User: The target is the glycosyl hydrolase family 32 N-terminal domain-containing protein from Rhodoferax sp. AJA081-3.

Target sequence: MYNIKYAESTNGLEWKREPHIAVDFKDGEKGGIARPSIIKENGIYRMWYTYRGASDYRTNKAHSYRIGYAESTDGKTFTRMDERVGIDISECGWDDVMITYPHVIKHNDTYYMFYNGNGFGKTGLGYATMKAE

Starting minibinder: HEERRLARLSANGRYNDSENGFYPHSAEKSARQMLEDLRPLAAEFKRDGDYESLRTLMSLIRSVEAQQ

This is the structural model for those sequences.
């Protein structure tokens, strides 16, 4: 079972590293710990993170970088729920190989996710929305 | 538009419906179209005093402007 170690920097500020943040990865996956985004709301921690396949992610689009989702009640052990993230790579265009590095904020009952396209953002950044409630 | 994306989402099993998951806007929008959406939102964050969210949004806006 693989763990994500929490390390996050916002606006150039360094955050204190948390001792245990765990997300269960399937065999053959490796999570890149790259700026997981966490929102605490109504007693629930919601985390968006980046993951990929272990070995062939450079040549096999089925295993290239994706954005996952997990929840926690204590902010330390997260349960993976990737089916709830809502986004995947596109069929063609700026993000048709990989998506990475989600940054999620909430404003007026709307969640905004900012994320990188192909090449860890070589093709630029994009955004997505999700309604709260 | 959202209906087309929802239909495509279920084929992958990674998308949820729009109420339970993120809907991506940038897959179909140019940098210009994104700025037309994002700049009014920045004005809204400023008006509401949500300066932390505004700072993040302005970072995105500057990155999109640099893509042009």
């Amino acid at each position: 079972m693989y763990n994500i170690k929490y390390a996050e920097s916002t606006n150039g500020l360094e955050w204190k590293r948390e001792p245990h943040i765990a997300v269960d990865f399937k065999d053959g996956e490796k999570g890149g710990i790259a700026r997981p985004s966490i929102i605490k709301e109504n007693g629930i921690y919601r985390m968006w993170y980046t993951y990929r396949g272990a070995s062939d992610y450079r040549t096999n689009k089925a295993h290239s970088y994706r954005i996952g989702y997990a929840e926690s009640t204590d902010g330390k052990t997260f349960t993976r729920m990737d089916e709830r993230v809502g986004i995947d790579i596109s069929e063609c265009g700026w993000d048709d190989v990989m998506i990475t590095y989600p940054h999620v904020i909430k404003h007026n009952d709307t969640y905004y996710m900012f994320y990188n396209g192909n090449g860890f953002g070589k093709t630029g950044l994009g955004y997505a929305t999700m309604k709260a409630e | 538009h959202e209906e087309r994306r929802l239909a495509r989402l279920s084929a992958n099993g990674r998308y949820n419906d729009s109420e339970n998951g993120f809907y991506p806007h940038s897959a179909e929008k140019s940098a210009r179209q994104m700025l037309e959406d994002l700049r009014p939102l920045a004005a809204e964050f400023k008006r509401d005093g949500d300066y932390e969210s505004l700072r993040t949004l302005m970072s995105l806006i500057r990155s999109v402007e640099a893509q042009q």

Expert: Every structure here is predicted, and every binding outcome is inferred from those models rather than measured.

User: Is binding to the target enhanced by the binder edits Gly21Ala and Phe22Ile?

Expert: No, predicted binding is greatly diminished, so the starting design stays. The binder's loop residue Phe22 nestles among target side chains including Trp48, Val104, Tyr111, Met113 and Met130, while Gly21 only grazes the surface. The mutant cannot be placed reliably. Isoleucine may fill this hydrophobic site poorly, though losing glycine's flexibility could also matter.

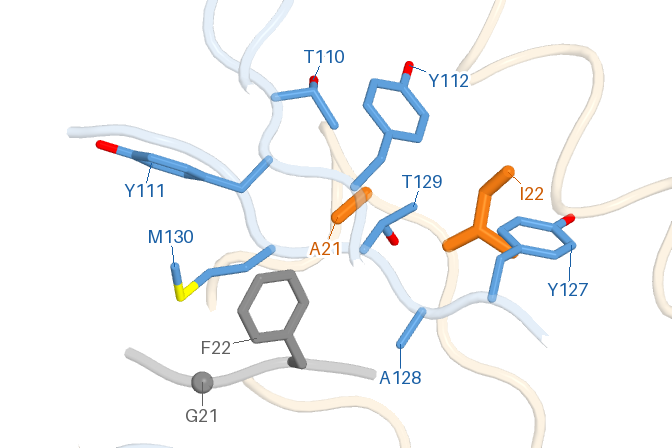
Phe22Ile and Gly21Ala are overlaid on the earlier pose near target Tyr111, Tyr112 and Met130, with old side chains gray, new ones orange and target residues blue. Throughout, dashed lines are the polar contacts of just the one model drawn; the discussion ignores those that don't recur across predictions.

User: Is binding preserved in the Phe22Thr and Ser53Tyr mutant?

Expert: No, it is predicted to fall sharply, and no dependable pose emerges. Small, polar threonine probably cannot replace the phenyl ring's packing. Ser53, in the binder's third helix, only brushes target Ile105 and Lys106, but a bulky tyrosine there may share the blame.

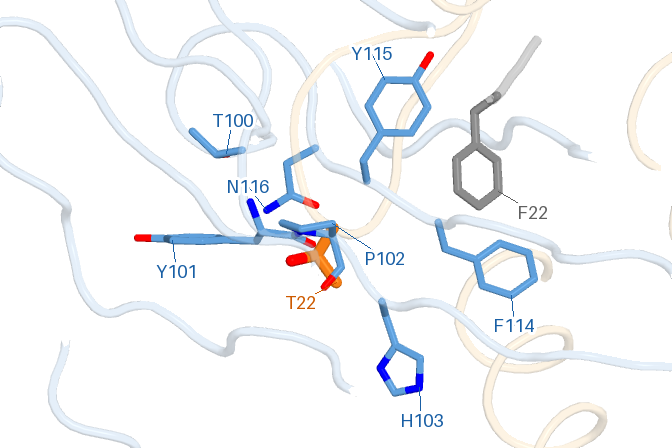
Phe22Thr is overlaid on the earlier pose, with target Tyr101, His103 and Phe114.

User: Do Leu38Gln and Leu41Phe make this a weaker binder?

Expert: No, predicted binding is about the same, and neither edit is kept. In the binder's second helix, Leu38 has no consistent partner, whereas Gln38 lies against target Ile105, Tyr112 and Phe114. Position 41 trades target Tyr112 for His107. The binder shifts and its Ser26 and Phe45 lose contacts, so gains and losses may cancel.

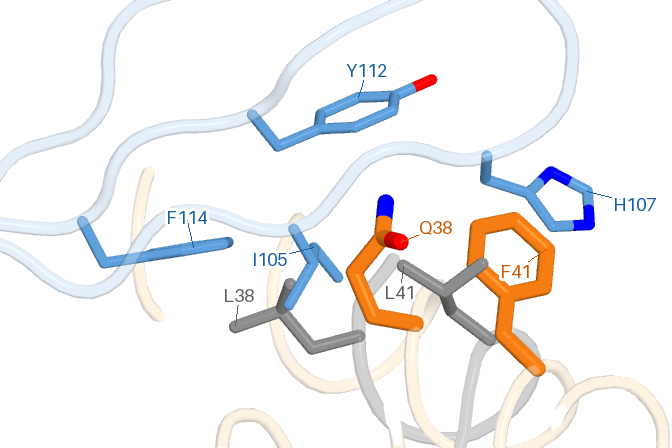
Leu38Gln and Leu41Phe appear with target Ile105, His107, Tyr112 and Phe114.

User: Is binding enhanced by Asn12Lys and His25Gln?

Expert: Yes, predicted binding is enhanced, making this the best design so far. In the binder's loop, Gln25 keeps histidine's backbone hydrogen bond to target Tyr127 and its hydrogen bond to Thr129. In the first helix, Lys12 just reaches target Glu91, where asparagine had no stable contact. The pose shifts, and target His107 exchanges binder Asp48 and Asp50 for Leu41 and Glu44. Neither edit can be credited alone.

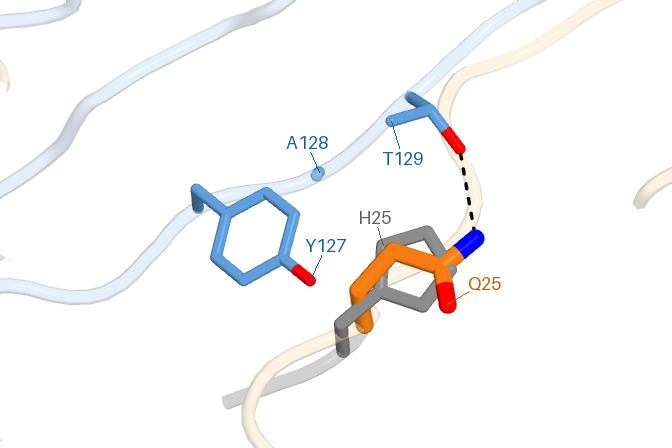
His25Gln is shown beside target Tyr127, Ala128 and Thr129.

User: Is binding preserved when Glu19Asp, Phe22Asn and Leu38Asp are added to that design?

Expert: No, predicted binding is greatly reduced, with no trustworthy placement. Binder Glu19, in the loop, has no regular partner, but Phe22 occupies the hydrophobic site and Leu38 now rests on target Tyr127. Putting an amide and a charge at those packing positions probably carries a cost, since both prefer water.

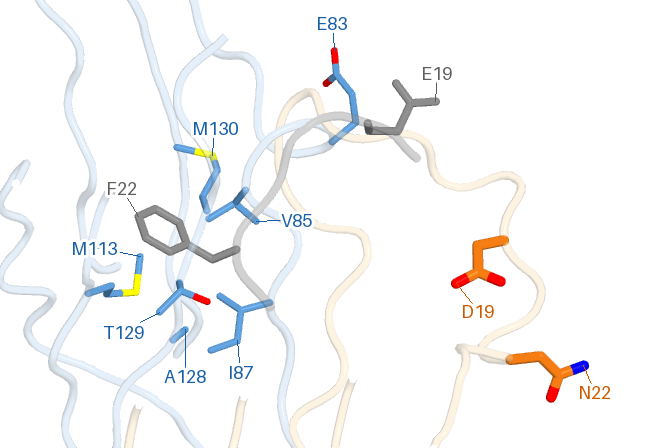
Phe22Asn and Glu19Asp are overlaid on the earlier pose near target Val85, Met113 and Met130.

User: Do Leu41Phe and Glu44Arg weaken binding?

Expert: Yes, it is predicted to be weaker. In the second helix, Leu41 touches target His107 and Tyr112, while Phe41 meets Tyr112 and Phe114 in a shifted pose. Arg44 still lies against target His107 but lacks glutamate's hydrogen bond. That loss is a plausible cause, especially as Leu41Phe was tolerated in another combination.

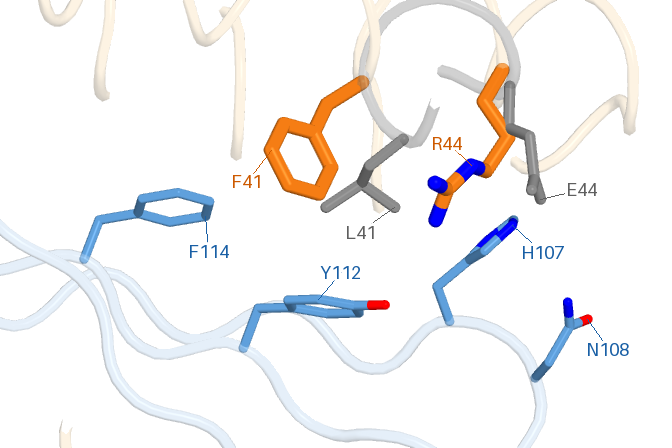
Leu41Phe and Glu44Arg appear with target His107, Asn108, Tyr112 and Phe114.

User: Is binding enhanced by Phe22Leu, Leu41Ser and Thr56His?

Expert: No, modelled binding is greatly diminished, and the binder's position becomes uncertain. Leucine keeps position 22 hydrophobic but lacks the broad, flat ring. The other edits replace side chains that pack against target His107 and Tyr112 (Leu41) and Phe114 (Thr56, third helix), so several patches may suffer together.

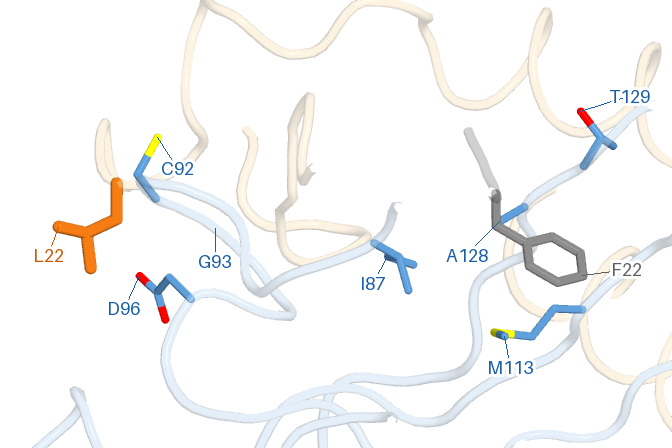
Phe22Leu is overlaid on the earlier pose near target Ile87, Met113 and Ala128.

User: Is binding preserved with Ser26Ala, Thr56Ile and Leu60Arg?

Expert: No, it is reduced in the prediction. Loop residue Ala26 keeps the backbone pairing with target Tyr127 but loses serine's side-chain hydrogen bond. As the pose shifts, position 56 moves from target Phe114 to His103 and Ile105. In the third helix, Leu60 covers target Phe114, Leu125, Gly126 and Tyr127, while Arg60 retains only Phe114 and Leu125. A charge may suit this largely nonpolar patch poorly.

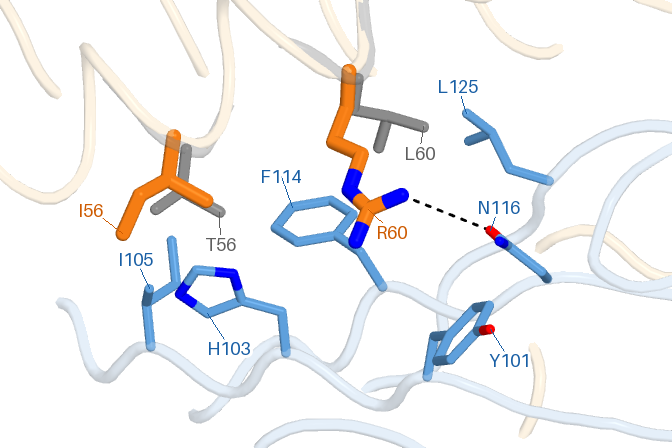
Leu60Arg and Thr56Ile appear with target His103, Ile105, Phe114 and Leu125.

User: Do Asn16Gln, Tyr23Ser and Glu52Ser make the binder weaker?

Expert: Yes, weaker binding is expected. In the loop, Ser23 keeps tyrosine's backbone hydrogen bond to target Thr129. Binder positions 16 and 52 lose only glancing contacts with target Gly86 and His103, respectively. The pose moves, but the contacts do not explain the decline.

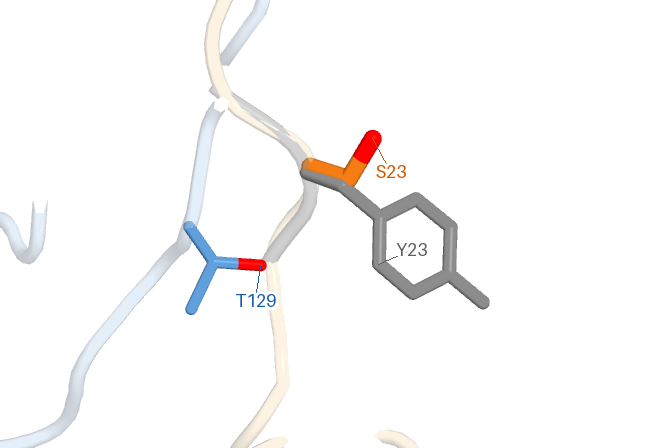
Tyr23Ser is shown beside target Thr129.

User: Is binding enhanced by Pro24Met, Lys29Tyr and Leu38Ala?

Expert: No, it is predicted to be far lower, with no credible pose. In the binder's loop, Pro24 sits against target Ile87 and Lys29 skims Tyr127, which binder Leu38 also contacts. Losing proline may loosen the loop, and alanine offers less packing surface, but these effects cannot be separated.

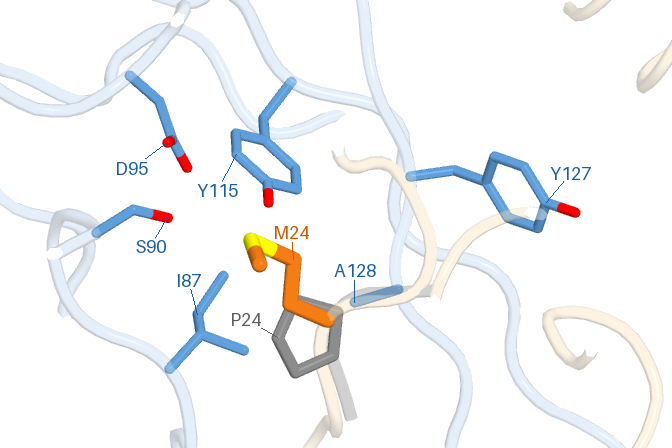
Pro24Met appears with target Ile87, Tyr115 and Tyr127.

User: Is binding preserved with Gly21Asn, Phe22Ile and Leu57Ile?

Expert: No, computed binding drops steeply, and the complex cannot be modelled reliably. Leu57Ile changes the branching of a third-helix side chain that rests on target Phe114, and Gly21Asn adds bulk to the loop. Losing binder Phe22 is the likeliest cause, since isoleucine, threonine, asparagine and leucine there all accompany large losses, although always alongside other edits.

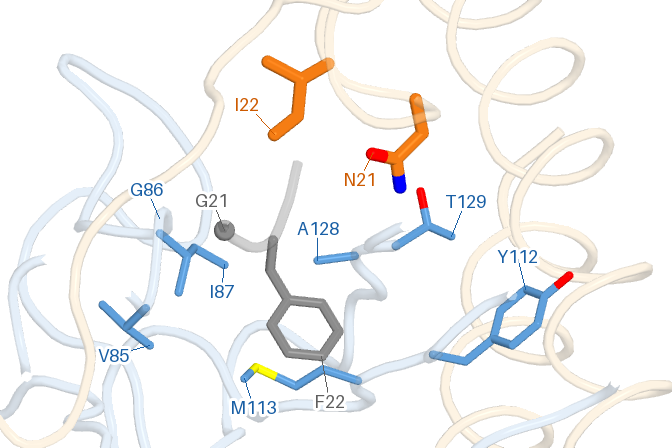
Phe22Ile and Gly21Asn are overlaid on the earlier pose near target Val85, Ile87 and Met113.

User: Do Arg14Lys and Glu28Val make this a weaker binder?

Expert: No, it is predicted to be a stronger one, and it becomes the best design so far. Both edits lie in the loop. Arg14 grazes target Asp88, Lys14 grazes Gly86 and Asp88, and position 28 has no lasting contact either way. Elsewhere, binder Ser26 gains packing against target Trp94 and binder Ser63 bonds to the target's Leu125 backbone, while binder Asp37 loses its hydrogen bond to Tyr127. The edited residues' own contacts do not explain the gain.

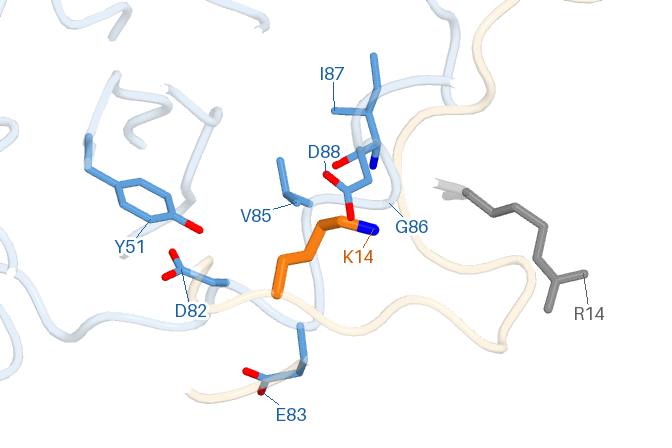
Arg14Lys appears with target Gly86, Ile87 and Asp88.

User: Is that design's binding enhanced by Ser26Ala, Lys29Arg and Thr56Val?

Expert: No, predicted binding is greatly diminished, and no reliable pose remains. Alanine removes the hydroxyl through which binder Ser26 bonds to the target's Tyr127 backbone. Before the edits, binder Lys29 only brushes that tyrosine, and Thr56 lies against target His103 and Phe114. Both mutants carrying Ser26Ala lose ground, which suggests that the hydroxyl matters without isolating it.

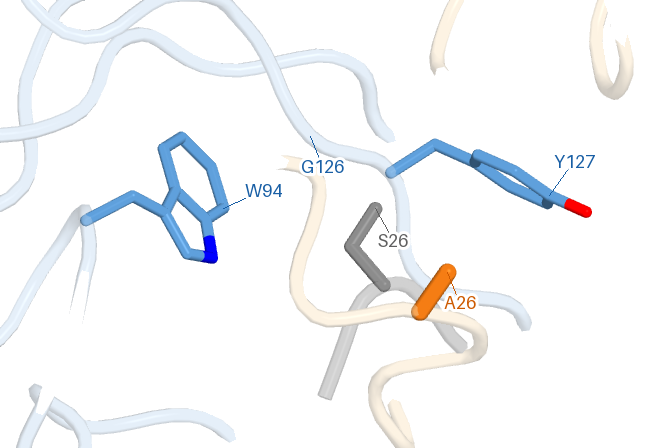
Ser26Ala is shown with target Trp94, Gly126 and Tyr127.

User: Is binding preserved with Lys12Glu, Gln25Arg and Ser59Glu?

Expert: No, it is predicted to be much reduced. Binder Arg25 keeps glutamine's hydrogen bonds to target Tyr127 and Thr129 and adds packing against Ala128. Position 12 has no firm contact before or after, and third-helix position 59 loses a faint touch on target Leu125. The pose shifts, but these contacts leave so large a drop unexplained.

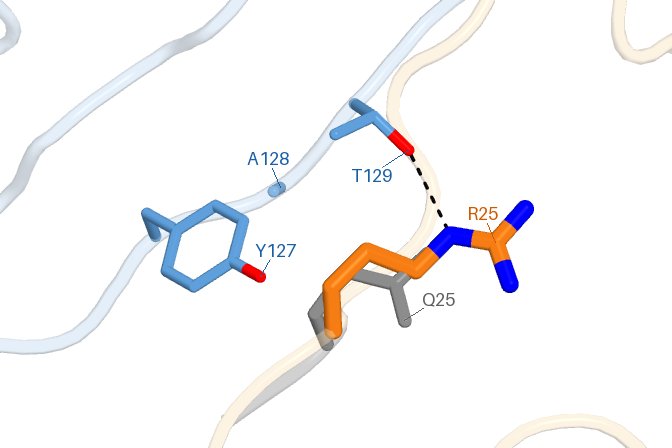
Gln25Arg is shown beside target Tyr127, Ala128 and Thr129.

User: Do Lys12Glu, Gly13Gln and Lys14Phe weaken binding?

Expert: No, modelled binding is essentially unchanged, and the edits are not carried forward. Binder Gly13 and Lys14 only skim target Glu83, Gly86 and Asp88, and none of the new residues makes a persistent contact. This stretch seems tolerant, so Lys12Glu alone is unlikely to explain the previous mutant's drop.

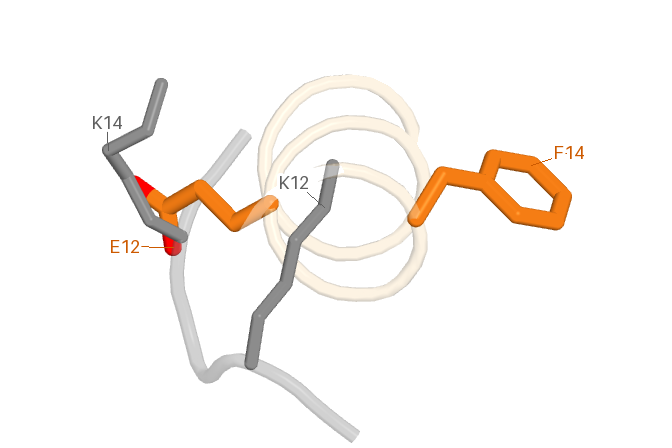
Lys14Phe and Lys12Glu are shown with no target residue near enough to draw.

User: Is binding enhanced by Leu41Asn and Leu60Tyr?

Expert: No, it is essentially unaltered in the prediction, so the best design so far stands. Tyr60 keeps leucine's contact with target Phe114, leaves Leu125 through Tyr127 for His103 and Tyr115, and hydrogen bonds to Asn116 and the Tyr115 backbone. Asn41 gives up packing against target His107 and only grazes Tyr112. In the shifted pose, tyrosine's new bonds may offset the lost packing.

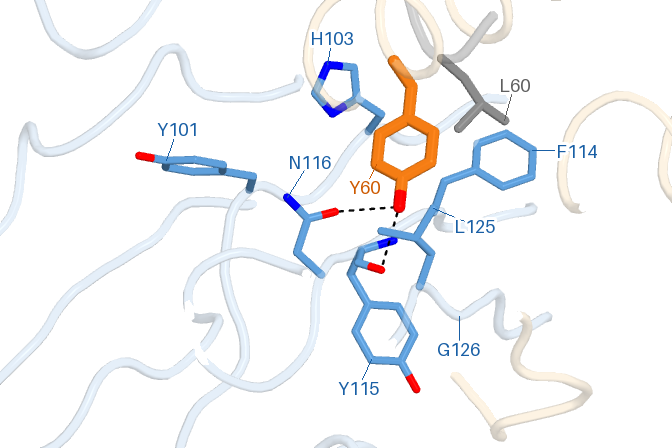
Leu60Tyr appears with target His103, Phe114, Tyr115 and Asn116.

User: Is binding preserved with Asp48Glu, Thr56Val and Leu57Val?

Expert: It is predicted to be preserved and improved, so these edits are kept. Both valines lie against target Phe114, as their predecessors did, though position 56 leaves His103. In the second helix, Glu48 loses aspartate's slight contact with target His107. The binder shifts, its Asp37 regaining a hydrogen bond to target Tyr127 and its Ser53 forming one to His103, while the contact with target Trp94 and the bond to Leu125 disappear. Compact nonpolar side chains may let the helix settle better, but no edit is isolated, and Thr56Val also appears in a much poorer mutant.

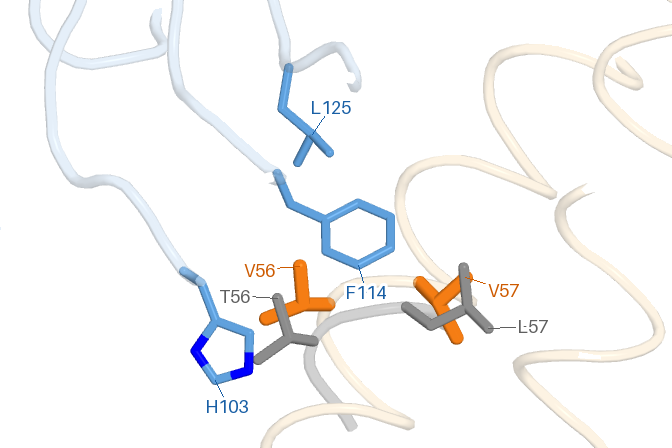
Thr56Val and Leu57Val appear with target His103, Phe114 and Leu125.

User: Which design is best overall, and what does this target want from a binder?

Expert: The best carries Asn12Lys, Arg14Lys, His25Gln, Glu28Val, Asp48Glu, Thr56Val and Leu57Val. Its interface is modelled with confidence, and it is predicted to bind far better than the start.

Final sequence: HEERRLARLSAKGKYNDSENGFYPQSAVKSARQMLEDLRPLAAEFKREGDYESLRVVMSLIRSVEAQQ

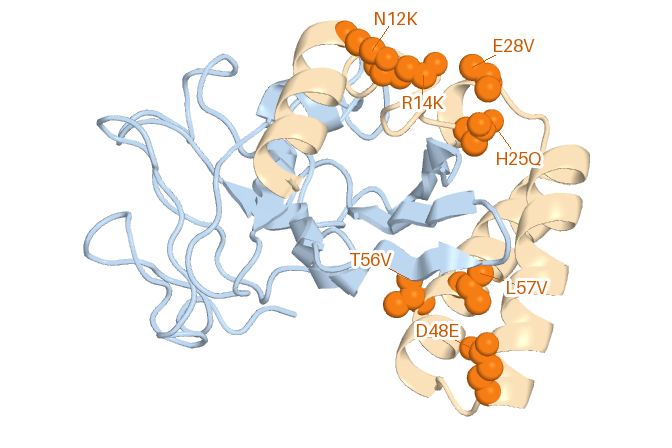
The whole final complex shows the target in pale blue and the binder in pale orange, with side chains that differ from the start as orange spheres.

The predictions favor a binder loop that sets Phe22 among target Trp48, Val104, Tyr111, Met113 and Met130, and pairs the backbone of positions 23, 25 and 26 with target Thr129 and Tyr127. Neutral, polar glutamine at 25 and serine's hydroxyl at 26 appear to suit that strand.

On the binder's helices, they favor nonpolar Met34, Leu38, Val56, Val57 and Leu60 over target Phe114 and Tyr127, with binder Leu41 and Phe45 covering target Ile105, His107 and Tyr112. Binder Asp37 and Ser53 add hydrogen bonds, while positions 12 to 14 tolerate variety.

Above all, the predictions argue against replacing binder Phe22. More tentatively, since the edits come in groups, they disfavor removing Pro24 or the Ser26 hydroxyl, and placing arginine at binder positions 25, 44 or 60.